User: The target is the NTP pyrophosphohydrolase MazG-like domain-containing protein: MNLEELKEKQMAQMKKKDCLPKDQIEVVLHLVEEVGEVAEAIRENQSKEDFENEVADVLWQLNKLAWIRGINLEEVFLRKLKKNEER

The starting nanobody, numbered sequentially along its chain, is: QVQLQESGGGLVQAGGSLRLSCAASERNRRIKAMGWFRQAPGREREFLAQISRGGLITYYAESVKDRTTISRDNAKNTVYLEMNNLNADDTGIYFCAAAVIENPRRAELMDYWGQGTQVTVSS

Predicted structure:
């Protein structure tokens, strides 16, 4: 399963629960909160499972933002990877 | 699992203020939102306010938004509700609730409930 398929599964689940994101600024605020939770997990030496869950929550917010903005995350990341290889 | 305990209820004079606390028994990292509901006698539970895990995003029911504040202290695993300018219609049982999704705002989407605390507004 690729990144686009993961995003589509997430958005289908959210649609079924009537929880589709409507405000990209709110999504960014949630993203900031989840990054903070990752930092806290490291600082407190939380379990591997707790850390992994917080990392997944960061991706969850990125997928929401990509969906709102019509971004293909895999395509964008691969383009960035190639750009960085060229310096 | 996680237990929610409300405190701060009781008798309040009309025009006064309500200040409730909801302590969670432990930090549950699956919880994404916490909020407050109330239930007047013979009525359905009514959404009042909700706050995100990080505290950055709040929602209020339109009927109470002008006089209500939800806040949290994550070091204490505690969420607070302040409501001002109380009247008899504010009498009821106030419930703390928590959800594993970000924007529940409805009772049926909440995963954990406190036992409730009675608030009675006298004239």
């Amino acid at each position: 399963m690729n990144l686009e398929e993961l995003k589509e599964k997430q958005m289908a689940q959210m649609k079924k629960k009537d929880c589709l994101p409507k405000d990209q600024i709110e999504v960014v605020l949630h993203l900031v909160e989840e990054v903070g939770e990752v930092a806290e997990a490291i600082r407190e030496n939380q379990s591997k499972e707790d850390f992994e869950n917080e990392v997944a929550d960061v991706l969850w917010q990125l997928n929401k933002l990509a969906w709102i903005r019509g971004i293909n995350l895999e395509e964008v990341f691969l383009r960035k990877l190639k750009k960085n290889e060229e310096r | 699992q996680v237990q929610l305990q409300e405190s701060g209820g009781g008798l309040v004079q009309a025009g006064g203020s309500l200040r409730l606390s909801c302590a969670a028994s432990e930090r549950n990292r699956r919880i994404k939102a916490m909020g407050w509901f109330r239930q007047a006698p013979g009525r359905e539970r009514e959404f009042l306010a909700q706050i995100s895990r990080g505290g950055l995003i709040t929602y209020y029911a339109e009927s109470v938004k002008d006089r209500t504040t939800i806040s949290r202290d994550n070091a204490k695993n505690t969420v607070y509700l302040e409501m001002n300018n109380l009247n008899a219609d504010d009498t009821g049982i106030y419930f703390c609730a928590a959800a594993v999704i970000e924007n529940p705002r409805r009772a049926e989407l909440m995963d954990y409930w406190g036992q409730g605390t009675q608030v009675t507004v006298s004239s």

Advisor: The structures and binding outcomes here are all predictions, with no measurements behind them.

User: If K32R/S52E were made, would you expect a stronger or weaker binder?

Advisor: Weaker, by prediction. In the parent, Lys32 in CDR1 forms salt bridges with the target's Glu34 and Asp57, and Ser52 in CDR2 hydrogen-bonds to the target's Glu33. The variant cannot be placed reliably, so its contacts are unknown. A glutamate beside Glu33 could be repelled, but the two changes are not separated.

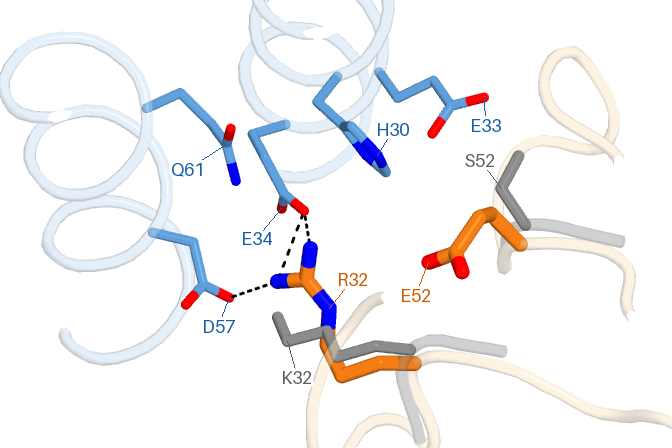
K32R/S52E near the target's Glu33, Glu34 and Asp57, with old side chains gray, new ones orange and target residues blue. Here and below, any dashes link polar atoms that lie close in one sampled model; the description keeps to bonds found in a majority of the models.

User: How would you characterise the impact of S52F on the bound state?

Advisor: The modelled bound state is destabilised. Phe52 rests against the target's His30 but gives up serine's hydrogen bond to Glu33, and the binder's Gly55 loses its backbone bond to that glutamate. The ring probably crowds the loop, and a new bond from the binder's Arg106 to the target's Lys17 backbone does not compensate.

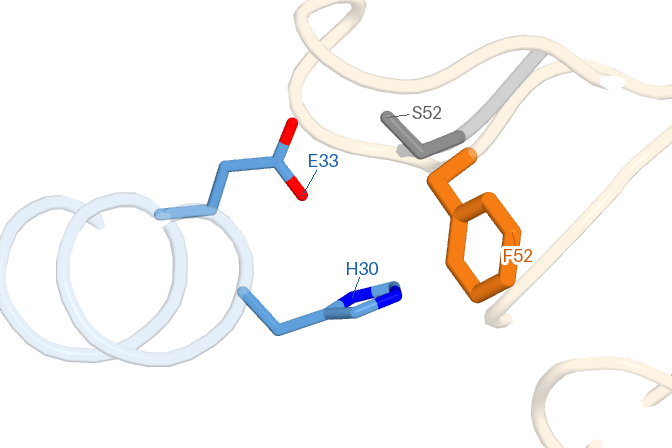
S52F beside the target's His30 and Glu33.

User: Does R53K/I101M render the binder less effective?

Advisor: No, it is predicted to be about equally effective, and the parent stays. Lys53 still lies against the target's Glu37 but lacks arginine's salt bridges to Glu34, Glu37, Glu54 and Asp57. In CDR3, Met101 packs against the target's Cys19, which isoleucine only grazed. That gain may offset the loss, or the retained positive charge may suffice.

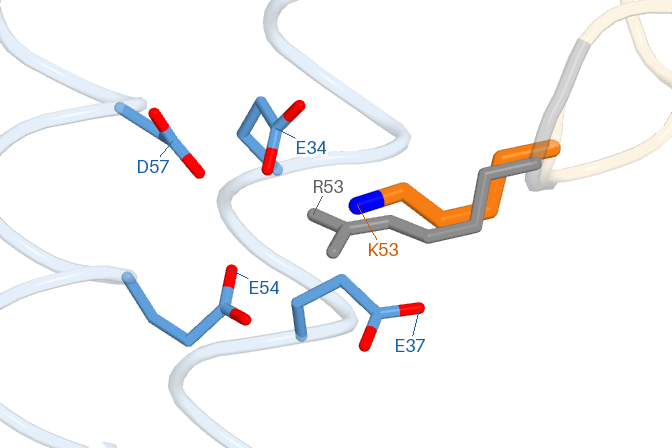
R53K among the target's Glu34, Glu37, Glu54 and Asp57.

User: Would K32N/I57N give a stronger or weaker binder?

Advisor: A weaker one is predicted, with no dependable bound arrangement. The changes remove the charge that paired Lys32 with the target's Glu34 and Asp57, and the hydrophobic side chain that Ile57 laid against its Glu26, Leu29 and His30. A neutral, polar asparagine seems ill suited to either role.

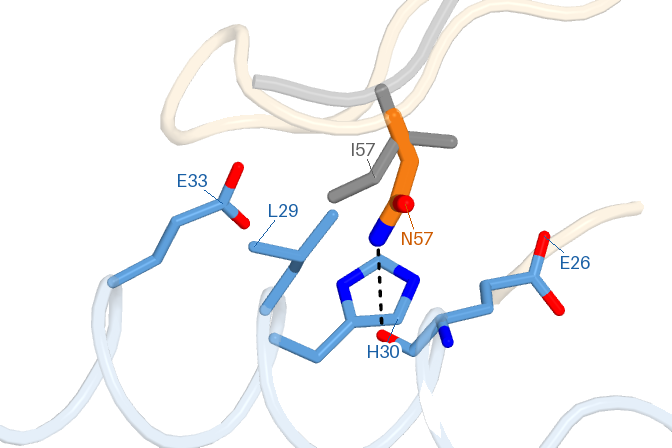
I57N by the target's Glu26, Leu29, His30 and Glu33.

User: What does S52P/G55K do to the bound state?

Advisor: It is predicted to destabilise it. Pro52 touches the target's Glu33 but cannot donate serine's hydrogen bond, and the backbone bonds from binder positions 54 and 55 to Glu33 disappear. The binder's Arg53 also loses its salt bridge to Glu34. Arg106 gains bonds to the target's backbone, but disruption of CDR2 appears to outweigh them.

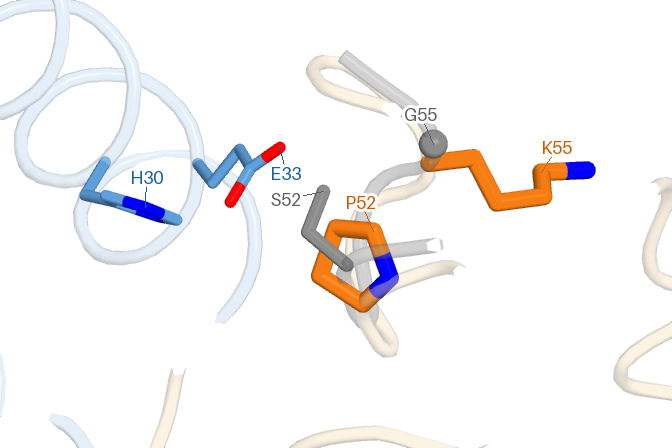
S52P/G55K near the target's His30 and Glu33.

User: Is the binder less effective with G55K/I57L?

Advisor: No, predicted binding is about the same, so the parent is retained. Lys55 keeps glycine's backbone bond to the target's Glu33, and Leu57 covers Glu26, Leu29 and His30 as isoleucine did. Lysine's acceptance here suggests that proline was the main problem in the previous step.

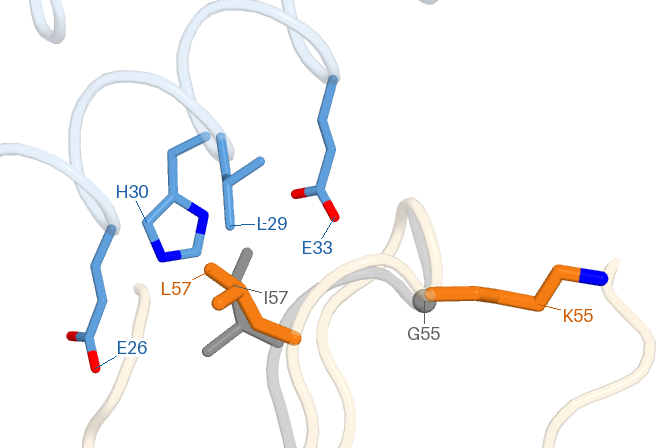
G55K/I57L alongside the target's Glu26, Leu29, His30 and Glu33.

User: Would you call S52N a stronger or weaker binder?

Advisor: Weaker, in the prediction. Asn52 still hydrogen-bonds to the target's Glu33, but the binder loses Gly54's backbone bond to it, along with the salt bridges from Arg27 to Glu44 and Lys32 to Glu34. Position 52 apparently needs serine's small size as well as a hydrogen-bond donor.

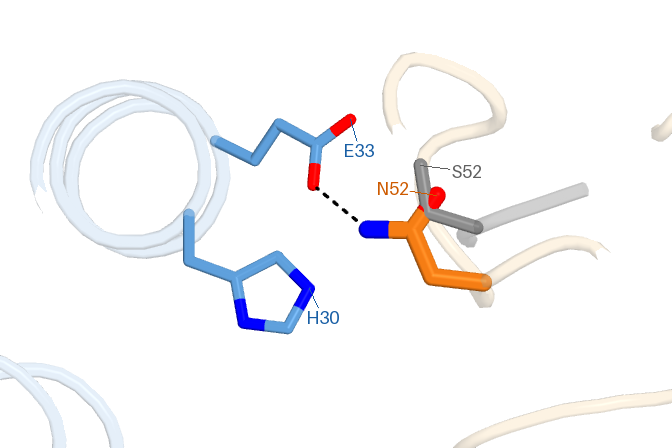
S52N next to the target's His30 and Glu33.

User: How does R53P/G54T affect the bound state?

Advisor: The computed bound state is less stable. Pro53 merely brushes the target's Glu33, abandoning arginine's network of salt bridges. Thr54 keeps the backbone bond to Glu33 and adds a further hydrogen bond and packing, but the binder's Gly55 and Leu56 lose their backbone bonds there. Lost charge and a distorted loop are both plausible causes.

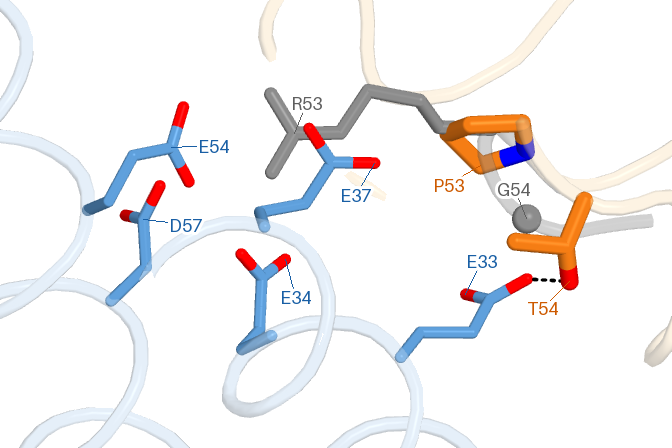
R53P/G54T facing the target's Glu33, Glu34, Glu37, Glu54 and Asp57.

User: Does P104V make the binder less effective?

Advisor: No, it is predicted to be more effective, and this becomes the parent. Pro104 in CDR3 had no lasting contact, whereas Val104 packs against Cys19 in a target loop. The binder's Ile101 now meets Trp60, Arg106 meets Asp18, and Leu109 forms a backbone bond with Lys17. Its Glu102 also no longer sits close to the like-charged Glu34. Replacing the rigid proline probably lets CDR3 settle more closely.

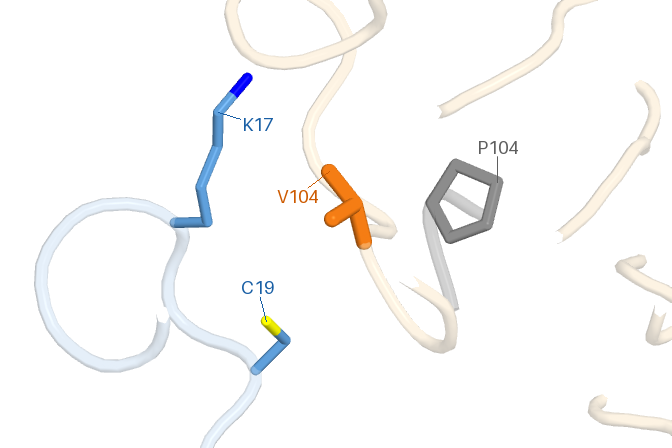
P104V near the target's Lys17 and Cys19.

User: With L56Y/Y59K, is binding stronger or weaker?

Advisor: Predicted binding is weaker. Tyr56 keeps leucine's backbone bond and packing with the target's Glu33, while Lys59 trades tyrosine's hydrogen bond and packing with Glu26 for a salt bridge. CDR3 loses its recently gained contacts with the target's Trp60, Cys19 and Asp18, so an attractive charge pair may come at the cost of overall fit.

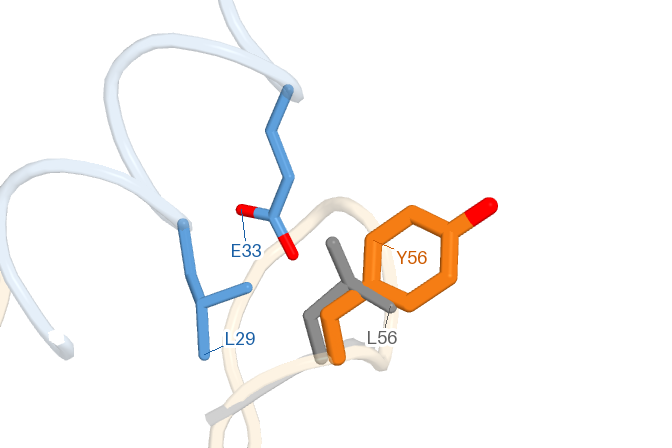
L56Y beside the target's Leu29 and Glu33.

User: What is the impact of E102D/N103G on the bound state?

Advisor: The modelled bound state is stabilised, and both changes are carried forward. Like glutamate, Asp102 packs against the target's His30, hydrogen-bonds to Gln61 and pairs with Lys64. Gly103, like asparagine, only skims Asp18 and Cys19, and the binder's Leu109 loses its backbone bond to Lys17. These contacts do not explain the gain, though smaller residues may ease the loop's fit.

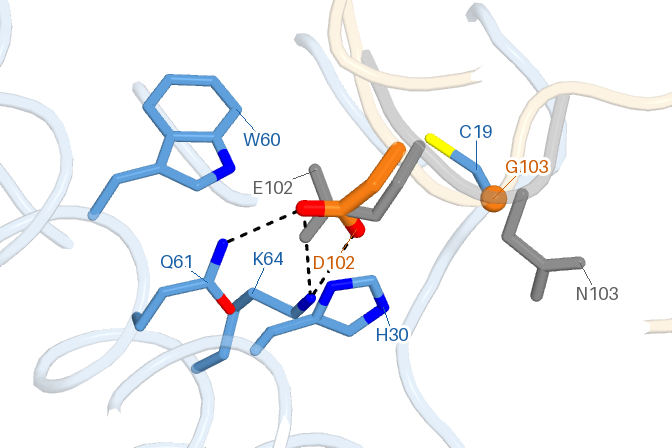
E102D/N103G near the target's Cys19, His30, Gln61 and Lys64.

User: Does L56Y/L109N leave the binder less effective?

Advisor: Yes, less effective by prediction. Tyr56 again preserves the contacts with the target's Glu33. Asn109 lies against Lys17 as leucine did and adds a hydrogen bond to its backbone, while the binder's Lys32 regains Glu34. The contacts offer no clear reason for the decline. Both steps containing L56Y fare worse, but neither isolates it.

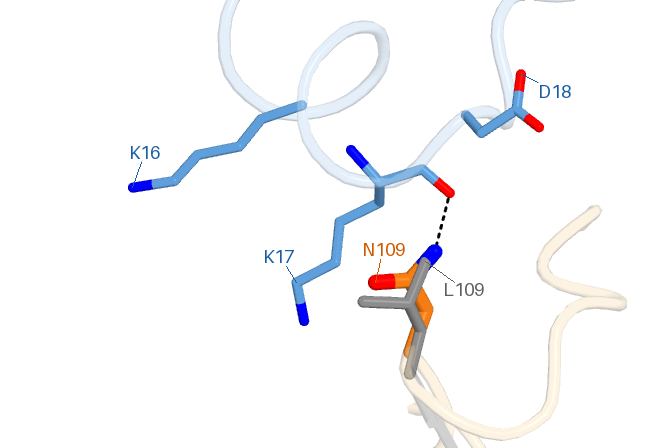
L109N by the target's Lys16, Lys17 and Asp18.

User: If M34T/I57V were made, would the binder be stronger or weaker?

Advisor: Stronger, as predicted, making this the new parent. Binder position 34 in CDR1 has no persistent target contact as methionine or threonine, and Val57 covers the same Glu26, Leu29 and His30 as isoleucine. The binder's Lys32 recovers its salt bridge to the target's Glu34. Either change could be subtly repositioning the loops.

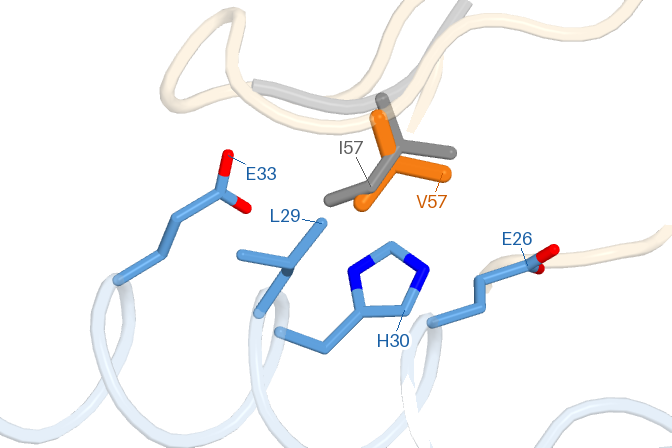
I57V against the target's Glu26, Leu29, His30 and Glu33.

User: How would you characterise the bound state after G103W/V104Q?

Advisor: It is greatly destabilised in the prediction. Despite its bulk, Trp103 makes only glancing contact with the target's Cys19 and Lys64, and polar Gln104 loses valine's packing on Cys19. The binder's Ile101 and Arg106 stop packing against Gln13 and Asp18. Some polar contacts appear elsewhere, but this turn seems to prefer compact residues.

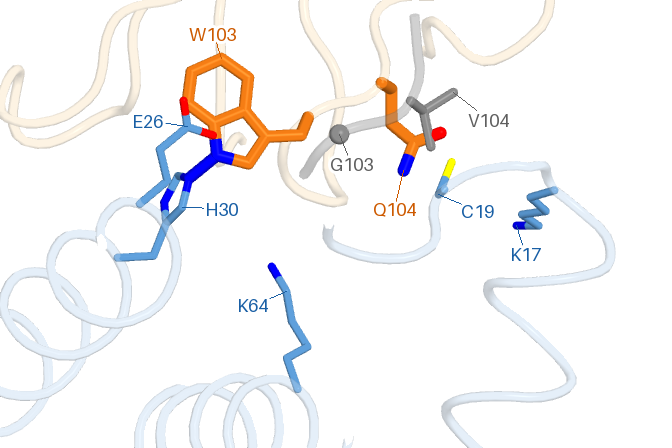
G103W/V104Q near the target's Cys19, His30 and Lys64.

User: Does V57I/V104P reduce the binder's effectiveness?

Advisor: Yes, the predicted drop is large. Ile57 touches the same target residues as valine, but Pro104 leaves Cys19. Again the binder's Ile101 and Arg106 lose their packing on Gln13 and Asp18, and Asp102 now sits near the like-charged Glu34. Since P104V helped on its own, its reversal probably accounts for much of this.

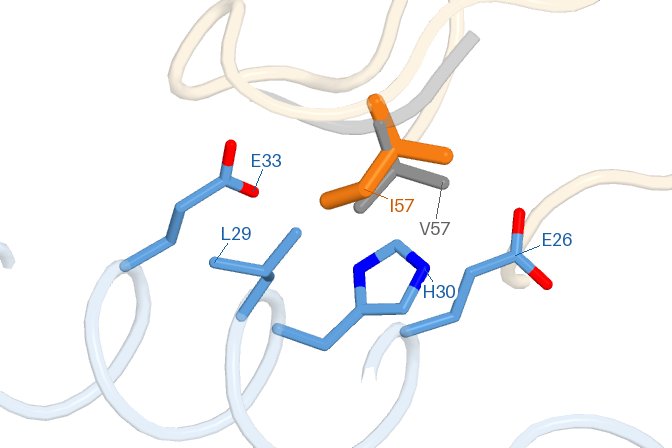
V57I beside the target's Glu26, Leu29, His30 and Glu33.

User: Is R29I/R53D a stronger or weaker binder?

Advisor: It is predicted to be weaker. Ile29 in CDR1 loses arginine's salt bridge to the target's Asp50. Asp53 puts a negative charge near Glu33, Glu34 and Glu37, where arginine supplied a complementary positive one. The binder's Arg27 also loses its salt bridges, and although Arg30 and Asp111 form new ones, repulsion likely contributes to the decline.

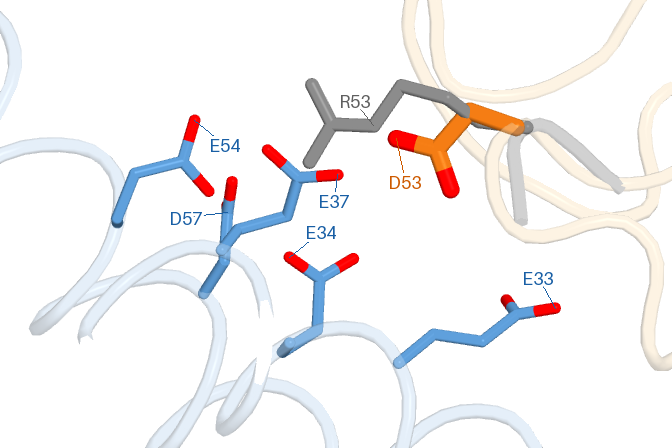
R53D among the target's Glu33, Glu34, Glu37, Glu54 and Asp57.

User: What effect does V57I/G103N have on the bound state?

Advisor: The computed bound state is destabilised. Ile57 adds the target's Glu33 to valine's contacts, and Asn103 brushes Glu26, His30 and Lys64 as well as Asp18 and Cys19. The binder's Arg27 loses its salt bridge to Glu37. Touching more of the target does not help here, which is consistent with smaller side chains fitting better at one or both positions.

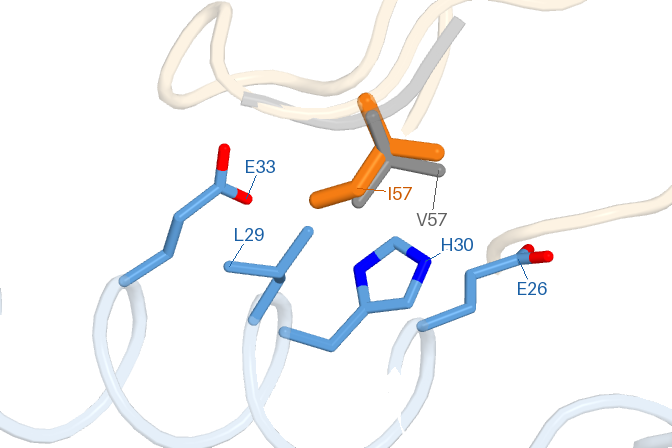
V57I near the target's Glu26, Leu29, His30 and Glu33.

User: Does G55S/R106Y render the binder less effective?

Advisor: Yes, far less effective in the prediction. Ser55 keeps the backbone bond to the target's Glu33. Tyr106 still packs against Asp18 but replaces arginine's salt bridge with a neutral hydrogen bond, and the binder's Ile101 shifts from Gln13 to Lys17. Position 55 accepted lysine earlier, so the lost charge is the likelier cause, though it is not isolated.

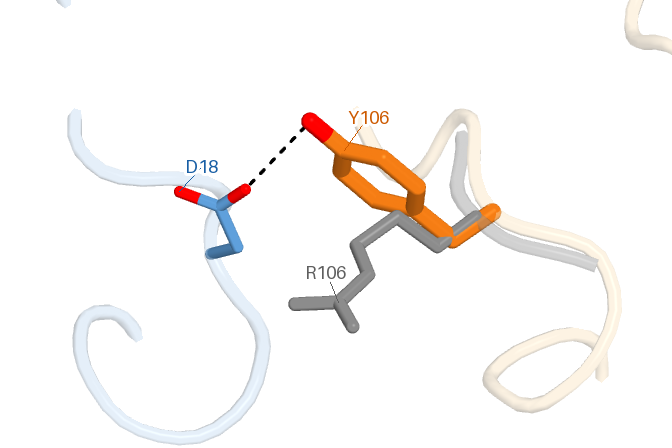
R106Y beside the target's Asp18.

User: Which design is best overall?

Advisor: The one carrying M34T/I57V/E102D/N103G/P104V, which is predicted to bind far better than the start, with a confidently modelled interface.

Its sequence is: QVQLQESGGGLVQAGGSLRLSCAASERNRRIKATGWFRQAPGREREFLAQISRGGLVTYYAESVKDRTTISRDNAKNTVYLEMNNLNADDTGIYFCAAAVIDGVRRAELMDYWGQGTQVTVSS

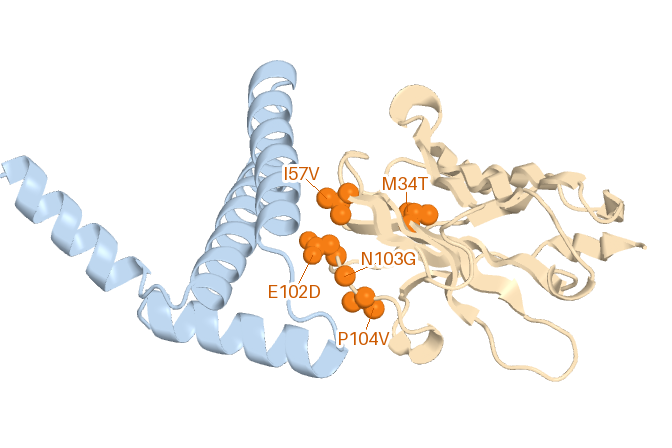
The whole final complex, with the target pale blue, the binder pale orange and side chains that differ from the start as orange spheres.

User: What does this target want from a binder?

Advisor: The predictions favor positive charge facing its acidic helices. The binder's Arg27, Arg29, Lys32 and Arg53 pair with the target's Glu34, Glu37, Glu40, Asp50, Glu54 and Asp57. In CDR2, they favor a small serine at 52 and a backbone at 55 and 56 able to hydrogen-bond to the target's Glu33, with a compact hydrophobic residue at 57 over Leu29 and His30.

In CDR3, the favored combination is Asp102 against the target's Gln61 and Lys64, glycine at 103 and valine at 104 against Cys19. The binder's Arg105 and Arg106 pair with Glu26 and Asp18, while Ile101 and Leu109 pack against Gln13 and Lys17.

The predictions argue against larger side chains at binder position 52, acidic residues at 52 or 53, and proline at 52, 53 or 104. Bulk at 103 and loss of charge at 106 also look unfavorable, although many of these inferences rest on paired changes.